# Reshaping a nanobody's CDR3 against an ABM domain

The target was an ABM domain-containing protein from Gammaproteobacteria, possibly represented by just one domain. All structures here were modeled, so every effect on binding is a prediction rather than a measurement.

Target sequence: MDFIVVVTFETTPDNHGEARQVLDEYIGSFLSIQPGFIDSRLNEREDRGGYLHFARWRNEADFRAFAEKAKNHPLLPKIRQFDASATFYQAVRHYTGPAVD

Starting nanobody (VHH): QVQLVESGGGSVQAGGSLRLSCAASGRTFSRLDFAWFRQAPGKERENVAVIGSRDGGTYYAESVKGRFTISRDNAKNTVYLQMNSLKPEDTAVYYCAAVGNFYGPPENPEDFRYWGQGTQVTVSS

Residues are numbered sequentially along each chain, not by an antibody scheme.

The starting design met the target mainly through CDR3. The binder's Asn101 hydrogen-bonded to target strand residues Ser85 and Ala86, while its Phe102 and Tyr103 lay against a largely hydrophobic surface including Val7, Phe63, Phe66 and Leu76. Binder residues Val99, Gly100, Gly104, Pro106 and Asp111 gathered around the target's helical Arg80, and Arg113 and Tyr114 reached its loop residue Asp83. From CDR1 and CDR2, Arg27, Arg31 and Arg54 added polar contacts.

Each round tested a substitution on the baseline, the best design so far.

## Round 1: N101A

In the N101A variant, predicted recognition of the target was about equal to the baseline's. Alanine gave up the CDR3 asparagine's side-chain hydrogen bonds to the target's Ser85 and Ala86 but kept the backbone-to-backbone bond with Ala86. That main-chain link may have been enough in this setting. The starting design remained the baseline.

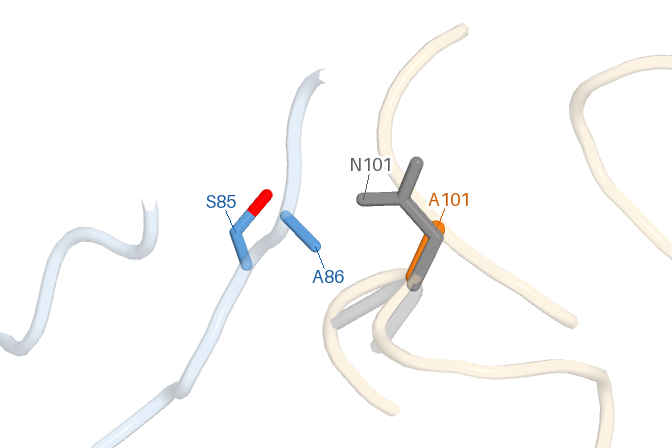
N101A beside target Ser85 and Ala86, with the old side chain gray, the new one orange and target residues blue. Here and below, any dashes link polar atoms that lie close in one sampled model; the text goes by what most predictions agree on, which may be fewer bonds.

## Round 2: N101P

N101P rendered the modeled binder no more or less sticky toward the target. Proline also preserved the backbone bond to target Ala86, and the binder's Arg54 traded its salt bridge with Glu60 for a hydrogen bond to Ala86. The loop apparently tolerated a rigid residue here, but the substitution was not kept.

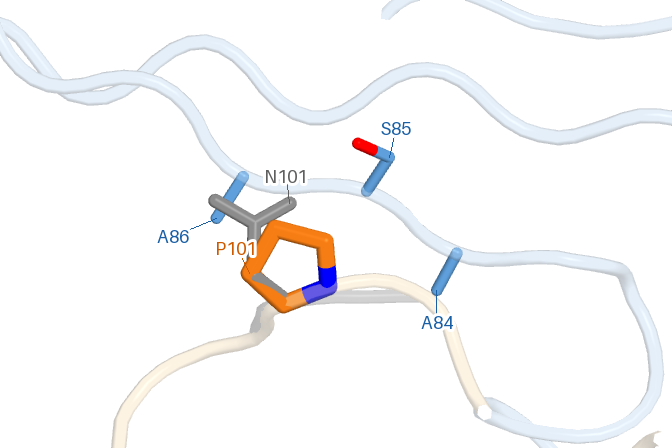
N101P with target Ala84, Ser85 and Ala86.

## Round 3: R113Y

Introduced into this binder, R113Y was a predicted setback for binding. Arg113, late in CDR3, had hydrogen-bonded to the backbone of target Gln81 and rested against Gln81 and Asp83. The variant could not be placed reliably, but losing a flexible cation beside an acidic residue was a plausible cost. Arginine stayed.

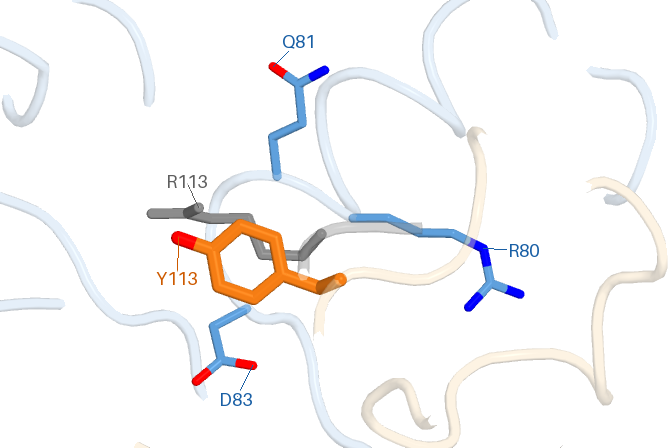
R113Y with target Arg80, Gln81 and Asp83.

## Round 4: Y114M

In silico, the Y114M variant's affinity declined relative to the baseline. The binder's Tyr114 had hydrogen-bonded to the target's Asp83, a bond methionine's side chain cannot donate. The model settled on no dependable binding mode, so this explanation was only an inference. The substitution was dropped.

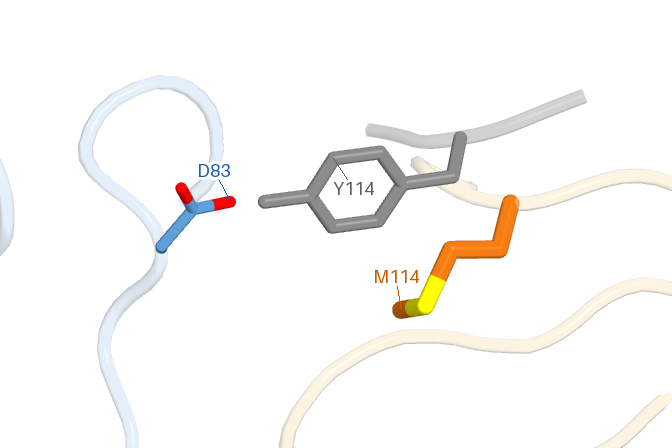
Y114M next to target Asp83.

## Round 5: Y114L

With Y114L, computed recognition of the target was poorer than in the baseline. Leucine likewise offered the target's Asp83 no hydrogen-bond donor, and the complex was again too uncertain to read. Hydrophobic bulk alone seemed not to replace tyrosine, which was retained.

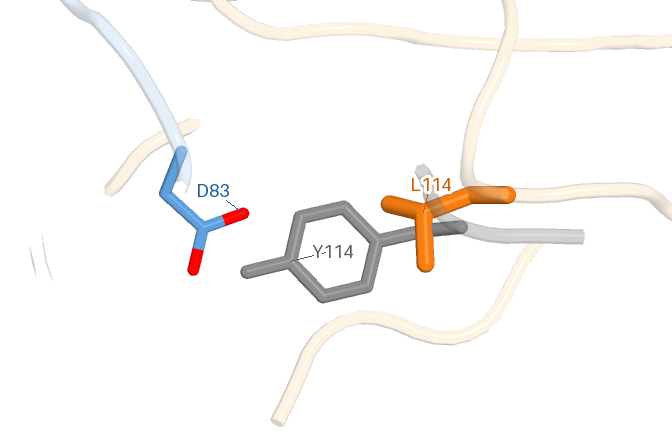
Y114L next to target Asp83.

## Round 6: F102L

F102L made the binder stickier toward the target in the model. Phenylalanine at this CDR3 position had touched the target's Val7, Leu76, Ile79, Arg80 and Ala84. Leucine kept only Val7 and Ala84, and the binder's Gly104 lost its backbone bond to Arg80. The shrinking contacts did not explain the gain, though a smaller hydrophobic side chain may have fitted more comfortably between strand and helix. F102L became the baseline.

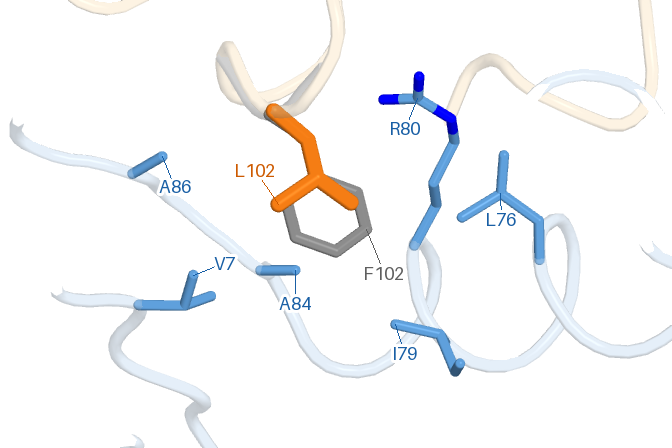
F102L among target Val7, Leu76, Ile79, Arg80, Ala84 and Ala86.

## Round 7: G100L

G100L was predicted to be a neutral change for binding. Leucine kept the glycine's backbone bond to target Arg80 and added packing against Asp83 and Ser85. Meanwhile the binder's Arg27 left those same residues for a salt bridge with the target's Glu10, so gains and losses may have canceled. The baseline did not change.

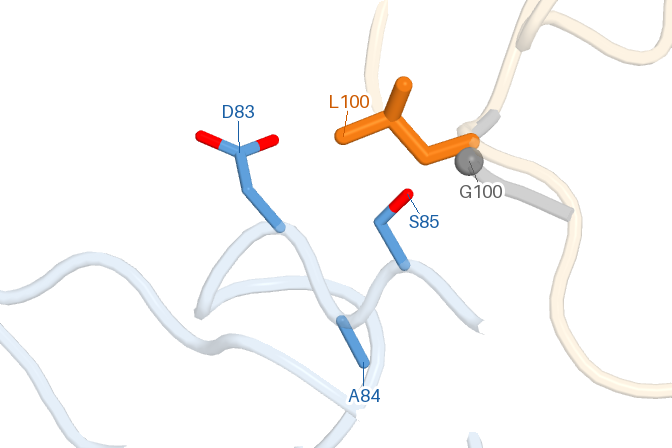
G100L with target Asp83, Ala84 and Ser85.

## Round 8: Y114R

The Y114R variant's computed affinity fell below the baseline's. Arginine replaced tyrosine's hydrogen bond to target Asp83 with a salt bridge, while the binder's Arg27 lost its bond to Ser85. Complementary charge was not enough. Together with methionine and leucine, this suggested that the position favored tyrosine's combination of ring and hydroxyl, so Tyr114 stayed.

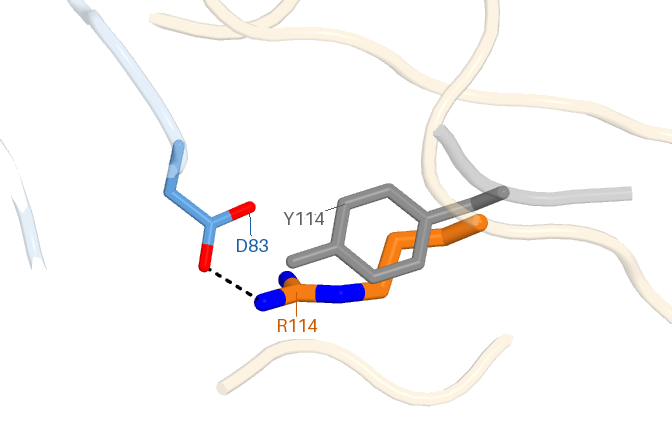
Y114R next to target Asp83.

## Round 9: Y103R

In the Y103R variant, predicted recognition was far poorer than in the baseline. The binder's Tyr103 had hydrogen-bonded to target Tyr26 and nestled against it and the helical residues Phe63, Phe66, Ala67, Ala70 and Leu76. No trustworthy complex emerged with arginine, whose charge was probably ill suited to such a nonpolar patch. It was discarded.

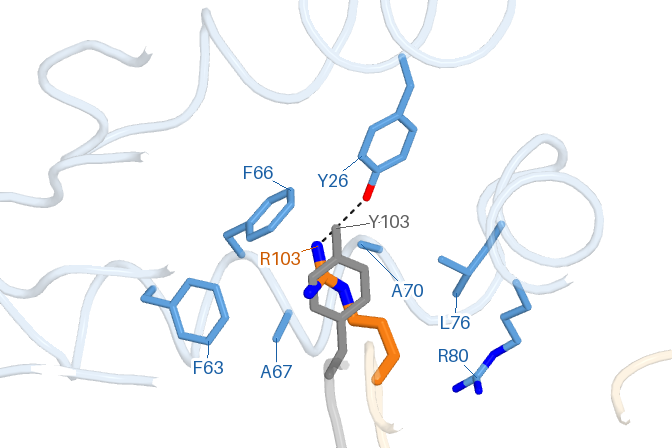
Y103R among target Tyr26, Phe63, Phe66, Ala67, Ala70, Leu76 and Arg80.

## Round 10: V99E

V99E left the modeled binder less sticky toward the target. Glutamate, near the start of CDR3, kept valine's packing against target Arg80 and added a salt bridge to it. However, the binder's Asn101 lost its main-chain pairing with Ala86, and Leu102 lost touch with Ala84. The new charge may have disturbed the loop's seating more than the ion pair repaid. Valine was retained.

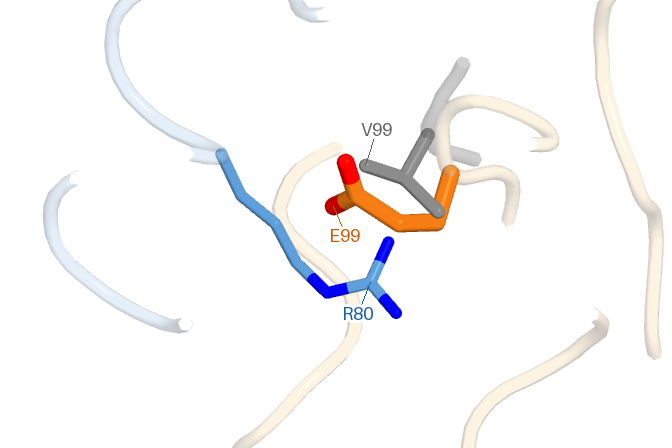
V99E beside target Arg80.

## Round 11: D111L

Introduced into the baseline, D111L was a large predicted setback. The binder's Asp111 had lain against target Arg80 without a salt bridge, and the leucine variant gave no credible arrangement to inspect. That modest contact did not account for so large a loss. Aspartate may have offset nearby positive charge or supported the shape of CDR3, and it was kept.

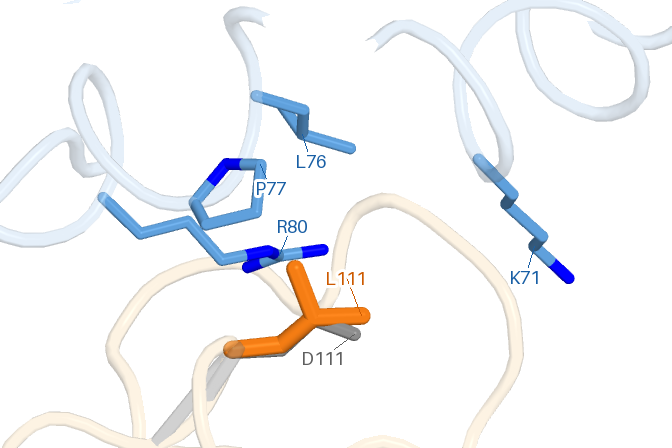
D111L, overlaid on the baseline's pose, with target Lys71, Leu76, Pro77 and Arg80.

## Round 12: G104V

In silico, the G104V variant's affinity improved over the baseline. The CDR3 glycine had only grazed target Arg80, whereas valine packed against Ala67, Glu68 and Lys71. The neighboring Tyr103 shifted too, giving up the target's Tyr26 and Phe66 and hydrogen-bonding to Glu60 and Arg64. Valine probably filled unused space along the helix and may have stiffened the loop. The baseline now carried F102L+G104V.

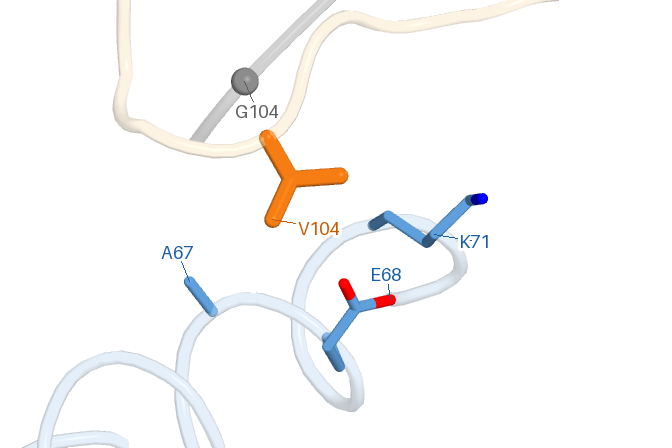
G104V against target Ala67, Glu68 and Lys71.

## Round 13: N101A

With N101A on this baseline, predicted recognition was far poorer. Asparagine and alanine both made only the backbone bond to target Ala86, so the local contacts offered no explanation. Elsewhere, the binder's Tyr103 lost Glu60, its Val104 lost Ala67, and its Arg54 approached the like-charged Arg64. A substitution tolerated in round 1 may have unsettled the altered loop. It was not adopted.

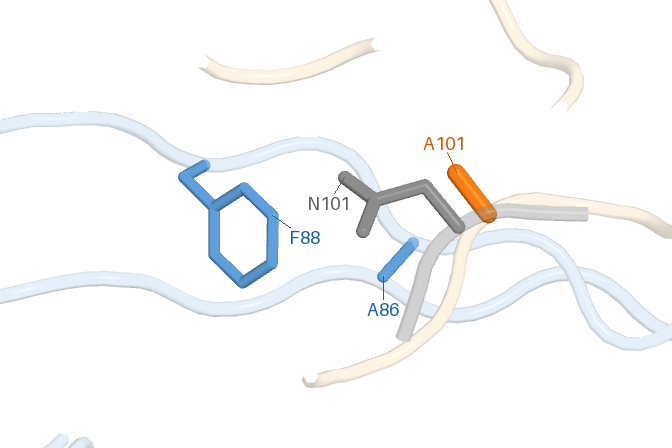
N101A with target Ala86 and Phe88.

## Round 14: L102T

L102T rendered the binder much less sticky in the prediction. Leucine, which in this baseline packed against target Arg80 and Ala84, gave way to a threonine that only hydrogen-bonded to Arg80. The binder's Gly100 also lost its backbone bond to that arginine. Threonine was probably too short and polar for the site, and leucine stayed.

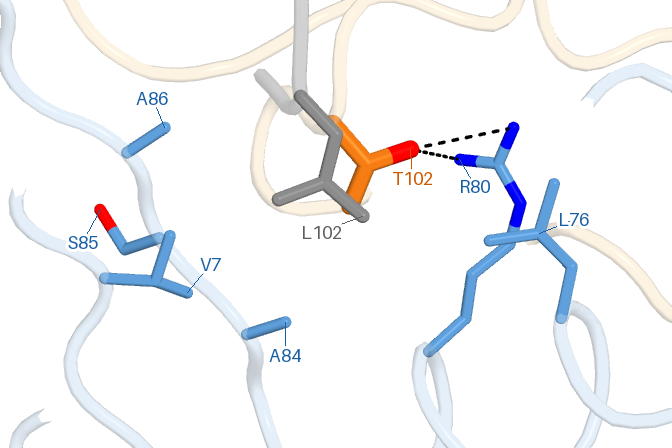
L102T among target Val7, Leu76, Arg80, Ala84, Ser85 and Ala86.

## Round 15: L102F

The reversion L102F was a setback for modeled binding. Phenylalanine added the target's Val7, Leu76 and Ile79 to leucine's contacts, but the binder lost the Gly100 bond to Arg80 and the Arg54 and Tyr103 links to Glu60. As in round 6, the larger ring touched more and fared worse, suggesting a preference for a medium-sized hydrophobe. Leucine was kept.

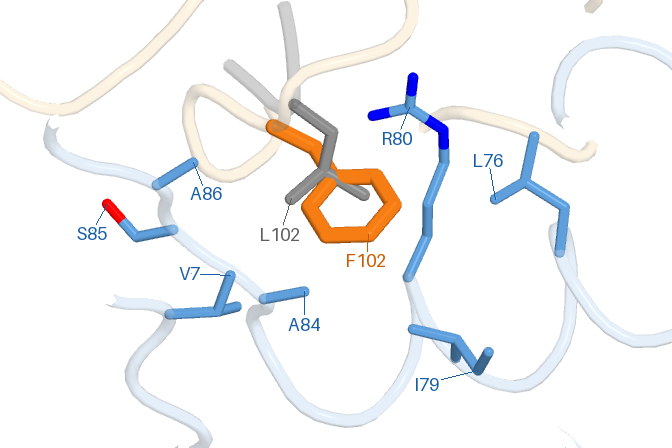
L102F among target Val7, Leu76, Ile79, Arg80, Ala84, Ser85 and Ala86.

## Round 16: N101P

The N101P variant's computed affinity was on par with the baseline. Proline held the backbone bond to target Ala86 and added packing against Ser85, while the binder's Leu102 and Val104 lost Ala84 and Glu68, respectively. Its ring may have maintained a loop shape that alanine could no longer support. The baseline kept asparagine.

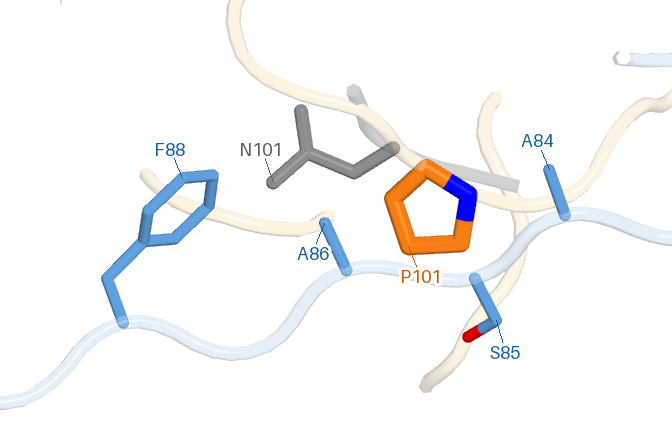
N101P with target Ala84, Ser85, Ala86 and Phe88.

## Round 17: G100L

In the G100L variant, predicted recognition improved over the baseline. Leucine gave up glycine's backbone bond to target Arg80 and packed against Asp83 and Ser85. The binder's Arg31 and Arg54 gained bonds to the Ala86 backbone and its Leu102 reached Leu76, although links to Glu60 were lost. This substitution had been neutral in round 7, before G104V, so its benefit appeared to depend on Val104. It joined the baseline.

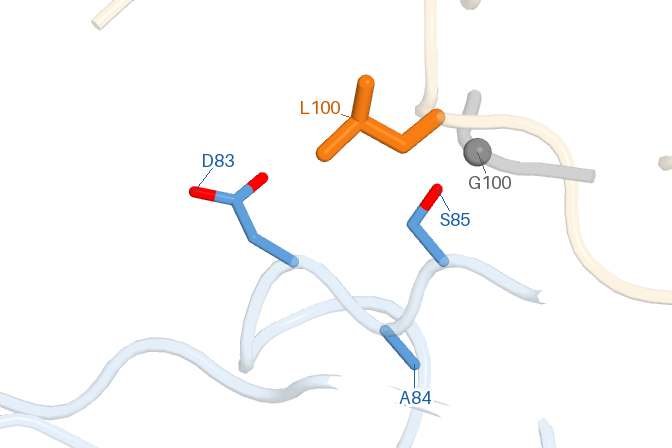
G100L with target Asp83, Ala84 and Ser85.

## Round 18: V99K

V99K made the modeled binder far less sticky toward the target. Valine had packed against target Arg80, and the lysine variant found no convincing placement. Repulsion from Arg80 could have contributed, but glutamate had also fared poorly here, so a compact, uncharged side chain seemed the better fit. Val99 was retained.

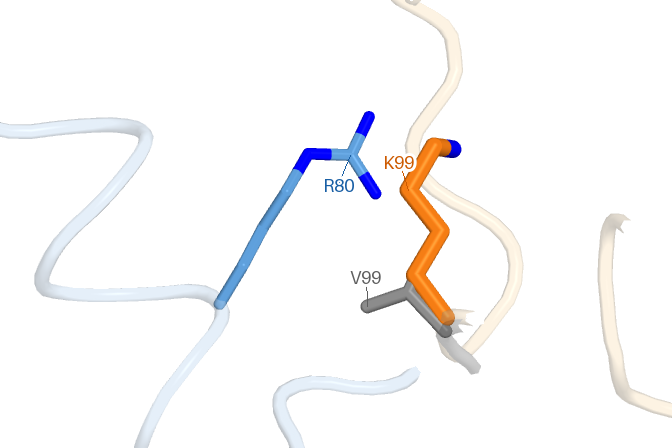
V99K, overlaid on the baseline's pose, beside target Arg80.

## The final design

The best design carried G100L+F102L+G104V. It was predicted to bind far better than the starting nanobody, with a confidently modeled interface.

Final sequence: QVQLVESGGGSVQAGGSLRLSCAASGRTFSRLDFAWFRQAPGKERENVAVIGSRDGGTYYAESVKGRFTISRDNAKNTVYLQMNSLKPEDTAVYYCAAVLNLYVPPENPEDFRYWGQGTQVTVSS

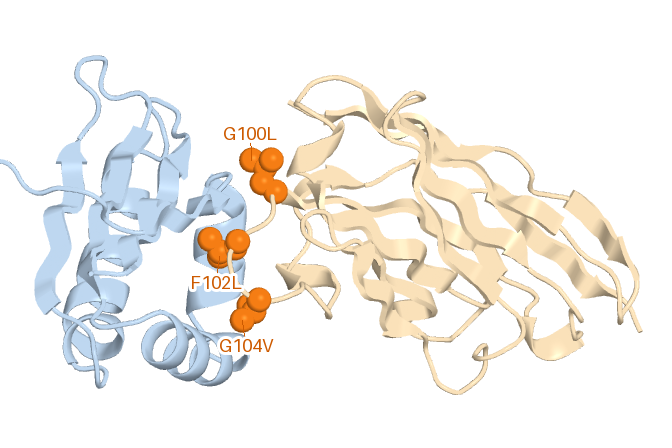
The whole final complex, with the target pale blue, the binder pale orange and the side chains that differ from the start as orange spheres.

## What this target wants

The predictions favored a mostly hydrophobic CDR3 stretch spanning the target's helices and strand. At binder position 102, leucine suited the site around Val7, Leu76, Arg80 and Ala84 better than bulky phenylalanine or polar threonine. Tyr103 covered the target's Phe63, Phe66, Ala67 and Phe88 and hydrogen-bonded to Tyr26. Val104 added packing against Ala67 and Lys71, and with it in place, Leu100 was favored against Asp83 and Ser85. Position 101 paired with the Ala86 backbone and accepted asparagine or proline, whereas alanine was unreliable.

Around that core, the models favored keeping the binder's Val99 against Arg80, Asp111 in the loop, and Arg113 and Tyr114 facing Asp83. Arg27, Arg31 and Arg54 supplied further polar contacts but were never varied.

The predictions argued against charge at positions 99 and 103 and against nonpolar replacements at 111 and 114. They also cautioned against trusting a new salt bridge or extra contacts alone, and against assuming that a substitution behaves the same once its neighbors have changed.